# Replacements in a helical minibinder against an SMI1/KNR4 family protein

Target, an SMI1/KNR4 family protein from Streptomyces niveus: MEDAVWREIIAPWAEALDLGEPASESDVQAAEDRIGPFPQSLRELLMEFDGASDEYGTDIIWPAERIANDNVYFRTDESFSTLYTSFDSLLFFGDNGGGDQFAFTDSDTVVVWDHETDDRNRVTTSLRDYLVNCLESQGGDWHRE

Starting minibinder, 63 residues: ERRRRRRRRRLRKLRERLRRLEKYLRIIEEYVRRGDYPRAAIIFEILMRELRKVEELIEELAR

Predicted complex (target, then binder):
Amino acid sequence: MEDAVWREIIAPWAEALDLGEPASESDVQAAEDRIGPFPQSLRELLMEFDGASDEYGTDIIWPAERIANDNVYFRTDESFSTLYTSFDSLLFFGDNGGGDQFAFTDSDTVVVWDHETDDRNRVTTSLRDYLVNCLESQGGDWHRE
Amino acid sequence: ERRRRRRRRRLRKLRERLRRLEKYLRIIEEYVRRGDYPRAAIIFEILMRELRKVEELIEELAR
């Protein structure tokens, strides 16, 4: 399996998902110019569909422009910087429909940020595992056990 | 048929976005109860962005 893998992964759930139109390479580049390079897996996903939300109110993957906007906001807002350790090493890209925000910490590791404790806990080692967990849980808090 | 299916999907999405708002309001209420007003304000700013999405969906349905 050597091409367009992300649409195949989500296919069992696709009828219930709200998917963005594929992002162009320039759309992704514009976001990266603002906040730094995306993991290659995220770039490829966004170029298949620019964001994915489910019927349970989970914004599983934000569109590229939202990723840029929200990461700039989290990194630069004075209220956030007063309360929380720097977000410069995180790339936020999704949320569970409530207070939990998901981010990359390096190439492929996904953490969840807890707004109450400022904890950054690893939840998966890949975007693929994150996506499958979100879809299989159908709006559940799979990352909290 | 196609229009009705799209409208039903938008209504379902709106209901789910309203649930997100309810969740954020509960978080704000808890922070206010604890006296953690800075964190309540953070969550309120996130709530305001969610409200914009709800507004957009309502406007689409009203057309």

All structures here were predicted, and every verdict on binding came from scoring their interfaces, with nothing measured.

Two binder helices met the site. Helix 1 ran from the target's acidic E55 to D59 loop, past G97 and G98, to H115 and E116. Helix 2 lay against a largely hydrophobic patch formed by target Y73, S79, F80 and L83. Each round started from the best design so far, the incumbent, and was compared with it.

## Round 1: I to K at position 27

Predicted affinity fell sharply with this helix 1 replacement. Binder I27 had rested against target H115, and the lysine variant could not be placed reliably. Partly burying a charge may have cost more than the nearby target E116 could repay.

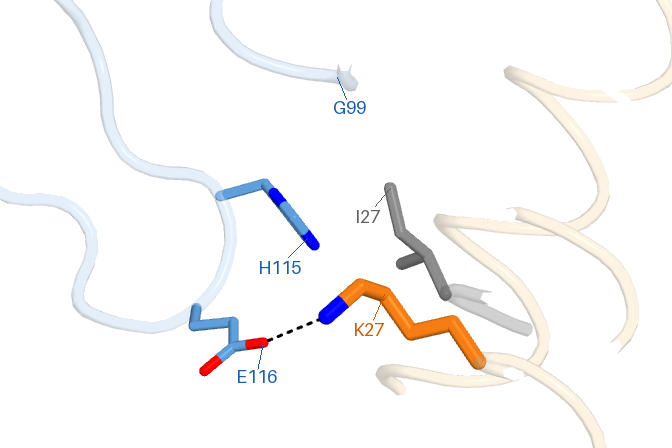
I to K at position 27 near target G99, H115 and E116, with the old side chain gray, the new one orange and target residues blue. In every panel, a dashed line is a polar contact in that particular model; the text goes by what most predictions agree on, which may be fewer bonds.

## Round 2: R to M at position 12, K to R at position 23, R to G at position 39, I to Y at position 42

The variant scored far below the incumbent, and its binding mode was uncertain. On helix 1, R12 and K23 had only grazed the target. On helix 2, R39 had touched target L83, while I42 sat against S79, F80 and L83. Tyrosine may have crowded that patch, or glycine loosened the helix, but neither was tested alone.

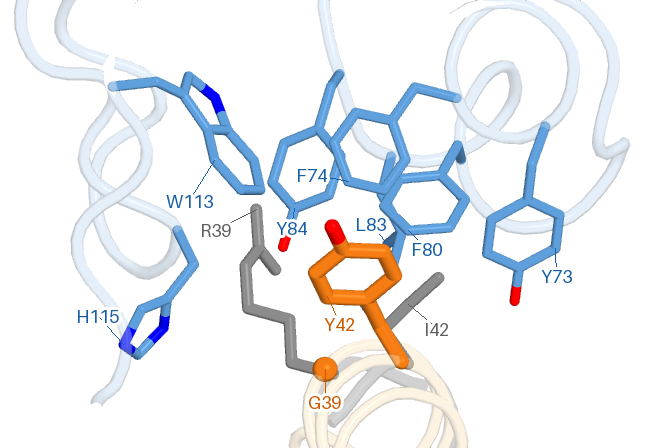
I to Y at position 42 and R to G at position 39, overlaid on the earlier pose, near target F80, L83 and Y84.

## Round 3: I to D at position 43

The predicted effect was strongly negative. I43 on helix 2 had leaned on target H115, and no dependable complex emerged with aspartate. Its short side chain suits helices poorly and may have held a charge where no partner could reach it.

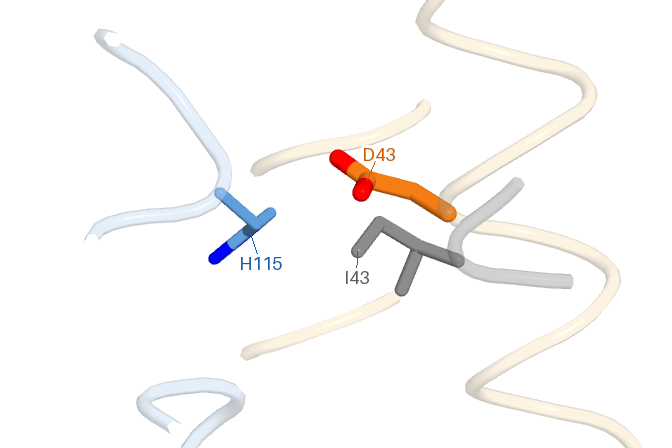
I to D at position 43 beside target H115.

## Round 4: I to F at position 46

Predicted affinity rose, and the variant became the incumbent. I46 on helix 2 had made no consistent contact, whereas phenylalanine reached target F74, F80 and G99. The larger ring probably filled space beside the target's aromatic residues that isoleucine had left empty.

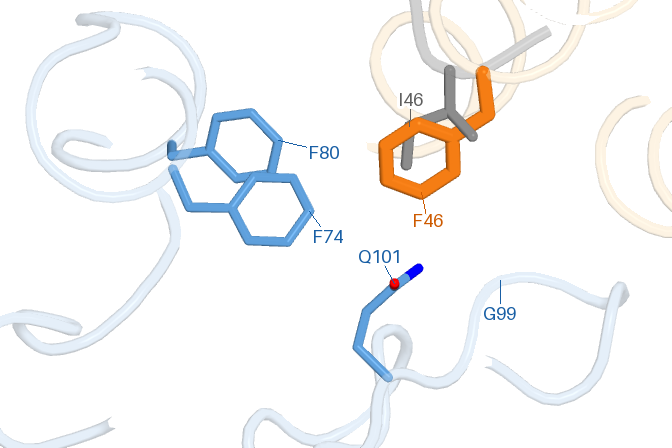
I to F at position 46 among target F74, F80, G99 and Q101.

## Round 5: E to H at position 16, R to L at position 20, Y to F at position 24, E to I at position 45

This combination scored above the incumbent and was carried forward. On helix 1, position 16 exchanged contact with target E55 for Y56. Binder L20 stayed against target G97 but gave up arginine's salt bridges to D59 and D95, its hydrogen bond to G57 and its proximity to the like-charged R66. Binder F24 covered target G97 through G99, where tyrosine had met only G98. On helix 2, I45 reached target F80, whereas glutamate had brushed Y73.

The binder also shifted, bringing its R12 and K13 against target Y56 and separating its R17 from target D59 and its F46 from target F74. Nonpolar side chains may suit the exposed backbone of the glycine loop, though no single replacement could be credited.

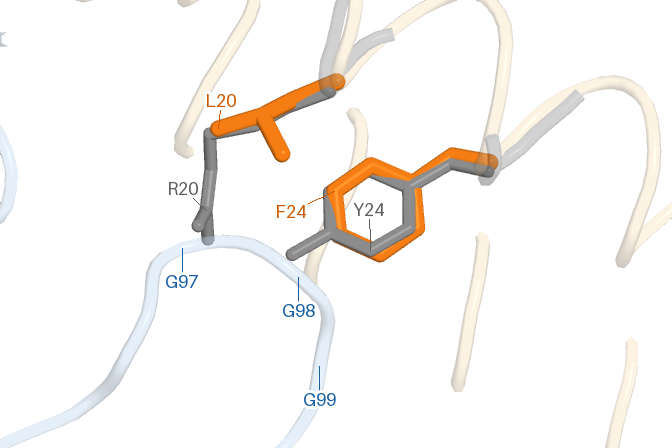
R to L at position 20 and Y to F at position 24 by target G97, G98 and G99, with the old binder overlaid on the new pose.

## Round 6: F to M at position 46

Predicted affinity was much lower. Methionine kept the contacts with target G99 and W113 but lost F80, as did the neighbouring binder I45. A flexible chain apparently could not stand in for a flat ring against this aromatic surface.

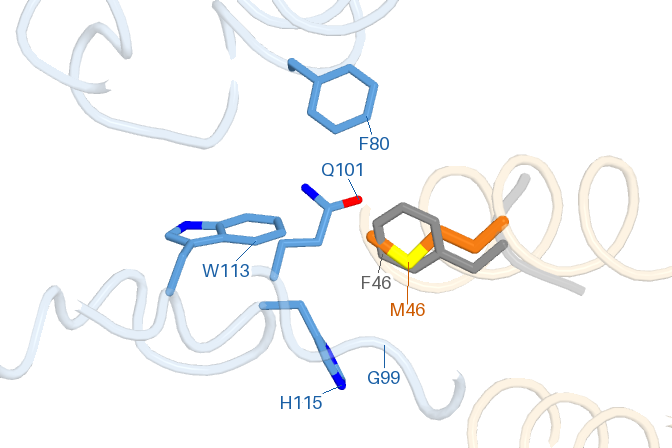
F to M at position 46 near target F80, G99 and W113.

## Round 7: Y to N at position 31, E to S at position 50

The pair was inferior by the score. Y31 on helix 1 had hydrogen-bonded to target H115 and lain against H115 and E116, while asparagine made no lasting contact. Serine on helix 2 removed a negative charge near target D95. Any relief there was seemingly outweighed by losses, which included binder R17's hydrogen bonds to target Y56 and T58.

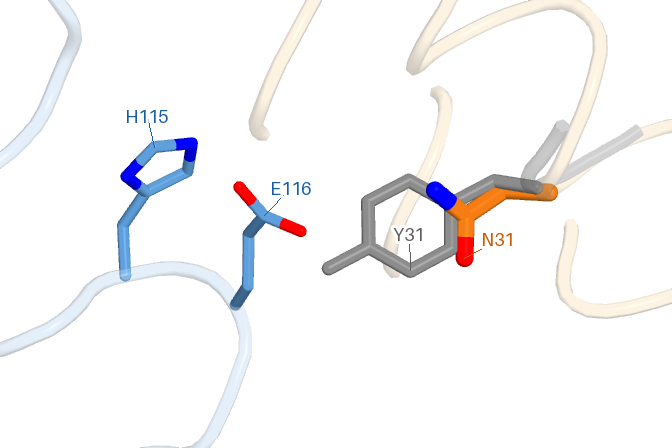
Y to N at position 31 beside target H115 and E116.

## Round 8: K to H at position 13, R to M at position 17

These helix 1 replacements lowered predicted affinity. Binder H13 gained a hydrogen bond to the backbone of target E55 but lost lysine's salt bridge to D18. Binder M17 only skimmed target G57, where arginine had bonded to T58 and the backbone of Y56 and G57. This acidic region probably favors long, positive hydrogen-bond donors.

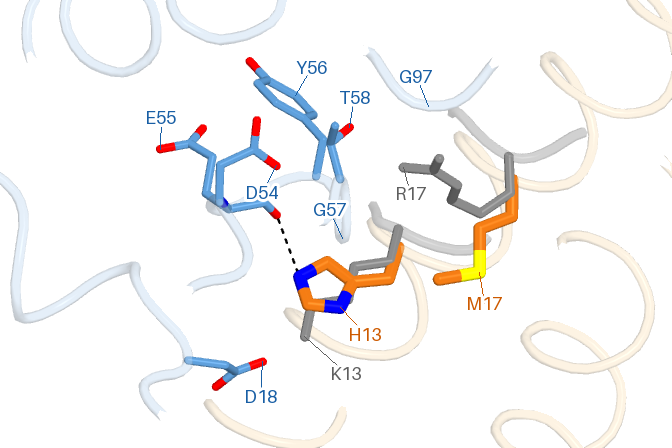
K to H at position 13 and R to M at position 17 near target D18 and E55 through T58.

## Round 9: R to S at position 17, I to L at position 42

Predicted affinity fell steeply. Binder S17 lost all of arginine's hold on the target's Y56 to T58 loop. Binder L42 kept target F80 and gained W113 but left S79, L83 and Y84, and binder I45 and F46 both came away from F80. New hydrogen bonds to target G98 and Y84 evidently did not offset disruption on both helices.

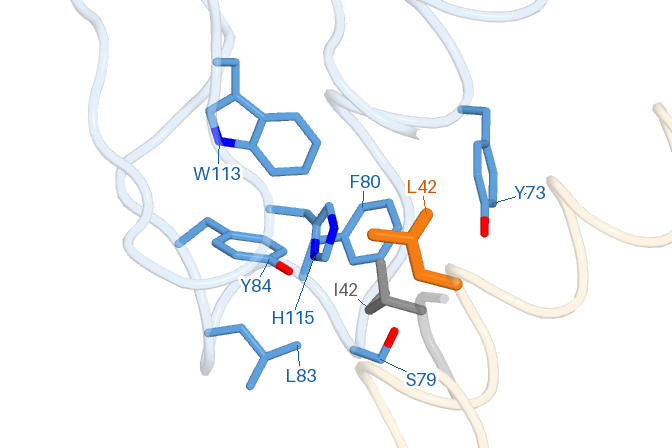
I to L at position 42 among target S79, F80, L83, Y84 and W113.

## Round 10: F to H at position 46, K to R at position 53

This helix 2 pair scored far below the incumbent and gave no trustworthy placement. Binder F46 had contacted target F80, G99 and W113, while binder K53 had bonded to target D59 and the G57 backbone. Histidine may have been too polar for the aromatic patch, although the bulkier arginine could also have contributed.

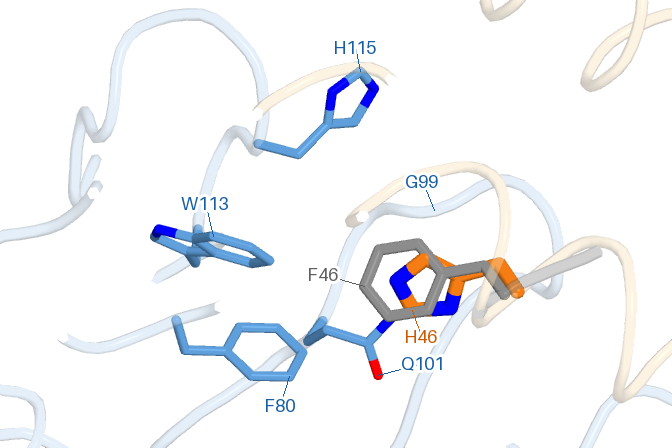
F to H at position 46, overlaid on the earlier pose, near target F80, G99 and W113.

## Round 11: R to K at position 17, R to K at position 39

The predicted effect was negative. Binder K17 retained the hydrogen bond to target G57 but not those to Y56 and T58, and binder K53 lost its own bond to G57. Position 39 moved from target L83 to Y84 while keeping its bond to the E116 backbone. Since charge was preserved, arginine's ability to donate several hydrogen bonds at position 17 may have mattered.

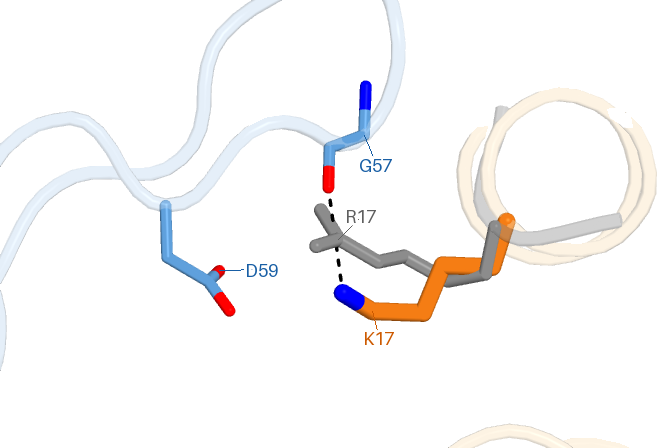
R to K at position 17 near target G57 and D59, with the old binder overlaid on the new pose.

## Round 12: R to H at position 39

Predicted affinity was essentially unchanged, so the incumbent stayed. Histidine still touched target L83 but lost the hydrogen bond to the E116 backbone. Further along helix 2, R49 gained bonds to target D95 and Q101. The lost bond was presumably either minor or compensated.

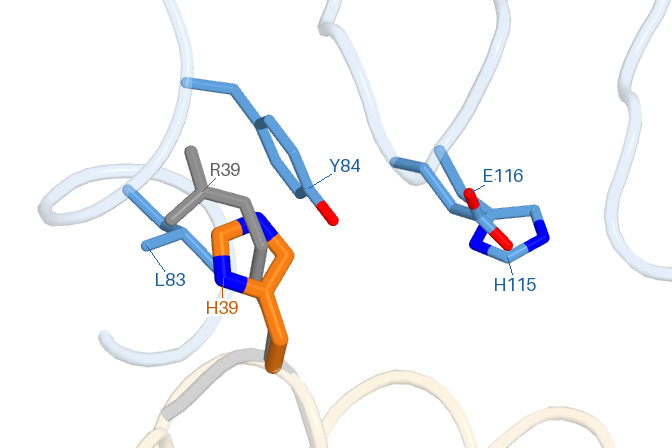
R to H at position 39 near target L83, Y84 and E116.

## Round 13: R to S at position 39

Serine scored about level with the incumbent and was not kept. It made only glancing contact with target L83 and no bond to E116. Binder F46 traded target F80 for H115, and binder R49 lost its salt bridge to target D70. A long side chain at position 39 therefore seemed dispensable, and F46 could apparently lose F80 at little cost in this setting.

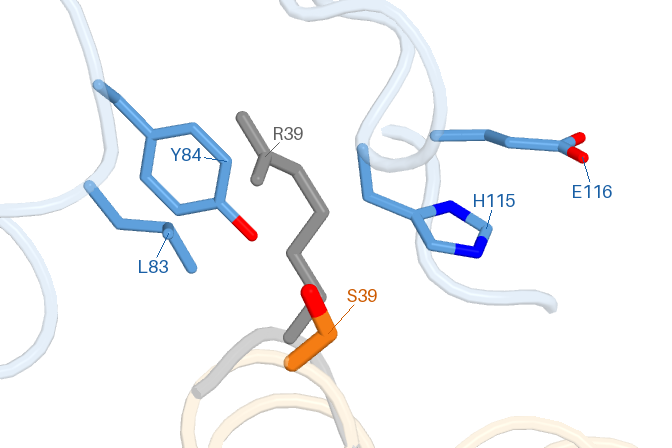
R to S at position 39 near target L83, Y84 and E116.

## Round 14: R to Y at position 3, Y to F at position 31

Superior by the score, this helix 1 pair became the incumbent. Position 3 had no consistent target contact before or after. Binder F31 lost tyrosine's hydrogen bond and packing with target H115 and only brushed E116. The contacts did not explain the gain.

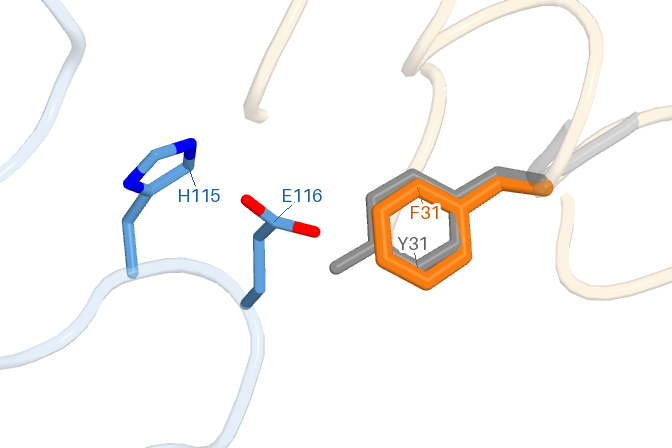
Y to F at position 31 beside target H115 and E116.

## Round 15: R to K at position 49

The predicted effect was neutral, and arginine was retained. Both side chains reached from helix 2 to form a salt bridge with target D70, close to the like-charged R66, so either cation seemed adequate. A new salt bridge from binder K23 to target D141 brought no evident benefit.

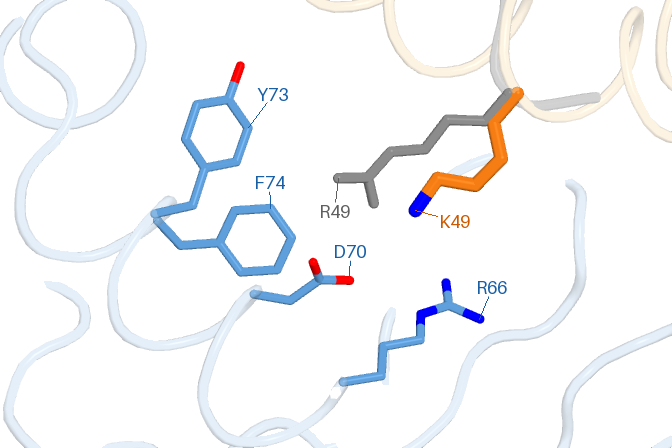
R to K at position 49 near target R66, D70, Y73 and F74.

## Round 16: F to E at position 24, I to L at position 27

Predicted affinity held roughly steady, and neither helix 1 replacement was adopted. Binder E24 stayed against target G98 and hydrogen-bonded to H115 and the G99 backbone. Binder L27 touched target H115 as well as E116. The new polar bonds may have balanced the loss of the ring, while leucine preserved a hydrophobic surface.

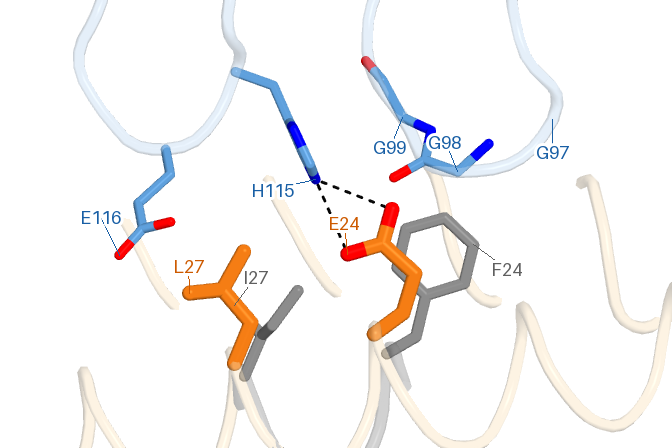
F to E at position 24 and I to L at position 27 near target G98, G99, H115 and E116.

## Round 17: L to K at position 20, R to E at position 39, I to M at position 42, R to N at position 49

The variant was far inferior by the score, with no reliable docked arrangement. Binder L20 had contacted target G97, binder R39 and I42 the patch around target L83, and binder R49 target D70. Positions 39 and 49 had tolerated other changes, so suspicion fell on 20 and 42, though the effects could not be separated.

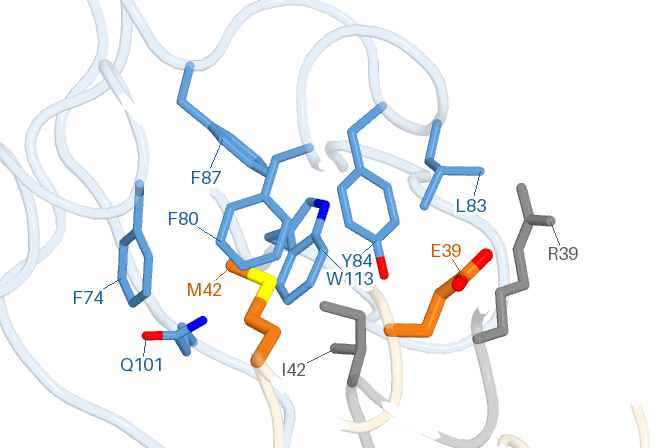
I to M at position 42 and R to E at position 39 near target F80, L83, Y84 and W113.

## Round 18: I to E at position 43

Predicted affinity was higher, and the replacement was carried forward. Glutamate preserved the packing against target H115 and added a hydrogen bond to it. Compared with aspartate in round 3, its extra methylene probably let the carboxylate reach the histidine, and it suits a helix better. The surrounding binder had also changed since that round.

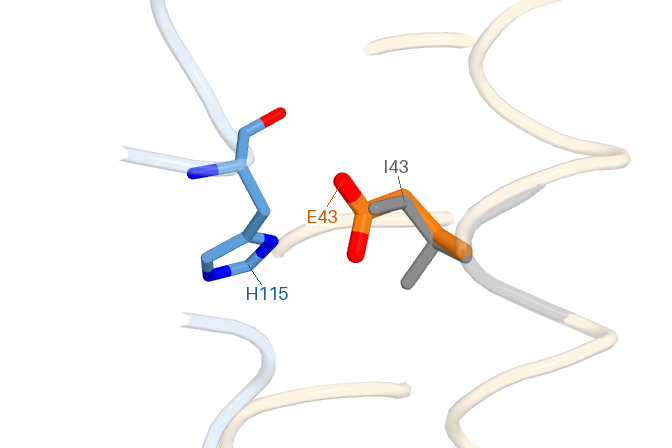
I to E at position 43 beside target H115.

## Round 19: H to F at position 16, R to A at position 34, E to N at position 43, K to M at position 53

Predicted affinity fell by a wide margin. On helix 1, F16 kept histidine's contacts with target Y56 and G139, and position 34 had no consistent partner either way. On helix 2, N43 still hydrogen-bonded to target H115 but no longer packed against it. Binder M53 lost the salt bridge to target D59 and the bond to the G57 backbone. The helix 2 losses were the likelier causes, although neither was isolated.

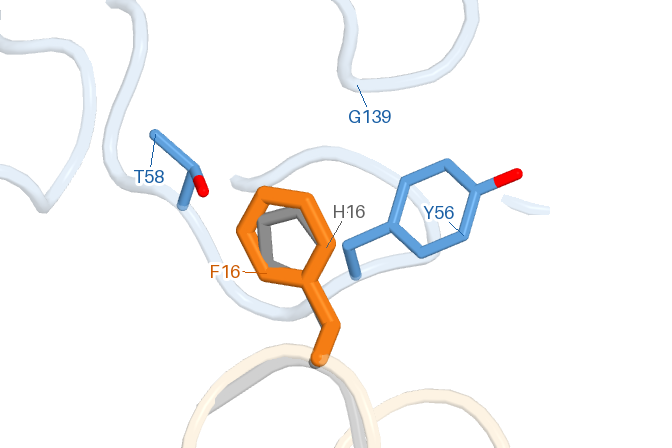
H to F at position 16 near target Y56, T58 and G139.

## The resulting design and what the target wants

The best design came from round 18 and scored far above the start. It carried Y3, H16, L20, F24, F31, E43, I45 and F46.

Its sequence: ERYRRRRRRRLRKLRHRLRLLEKFLRIIEEFVRRGDYPRAAIEFIFLMRELRKVEELIEELAR

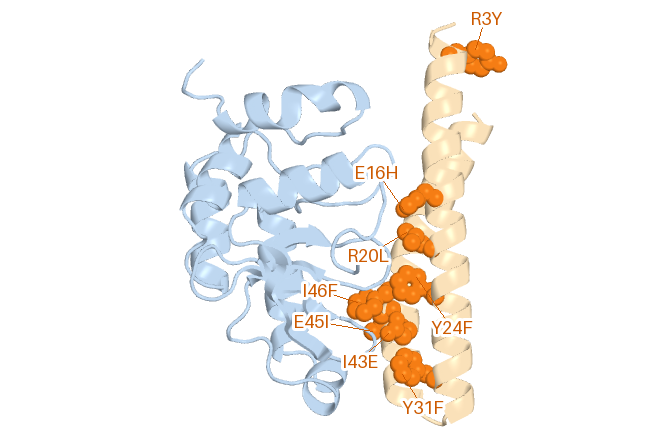
The whole final complex, with the target pale blue, the binder pale orange and side chains that differ from the start as orange spheres.

The predictions favor a hydrophobic centre on helix 2: phenylalanine at position 46 against target F80 and W113, and isoleucine at 42 against S79, F80, L83 and Y84. Beside it, glutamate at 43 can both pack against and bond to target H115. The evidence is firmest for 43 and 46, which were changed alone.

Near the target's acidic loops, the models favor positive hydrogen-bond donors: lysine at 13 for D18, arginine at 17 for Y56 through T58, and lysine at 53 for D59. Nonpolar residues at 20, 24 and 27 cover the target's glycine loop and E116, although glutamate at 24 was tolerated alongside leucine at 27. Position 39 accepted histidine or serine, and 49 accepted lysine.

The predictions argue against lysine at 27, aspartate at 43 and methionine at 46. More tentatively, they discourage replacing binder R17, I42 or K53, since every combination that did so lowered predicted affinity.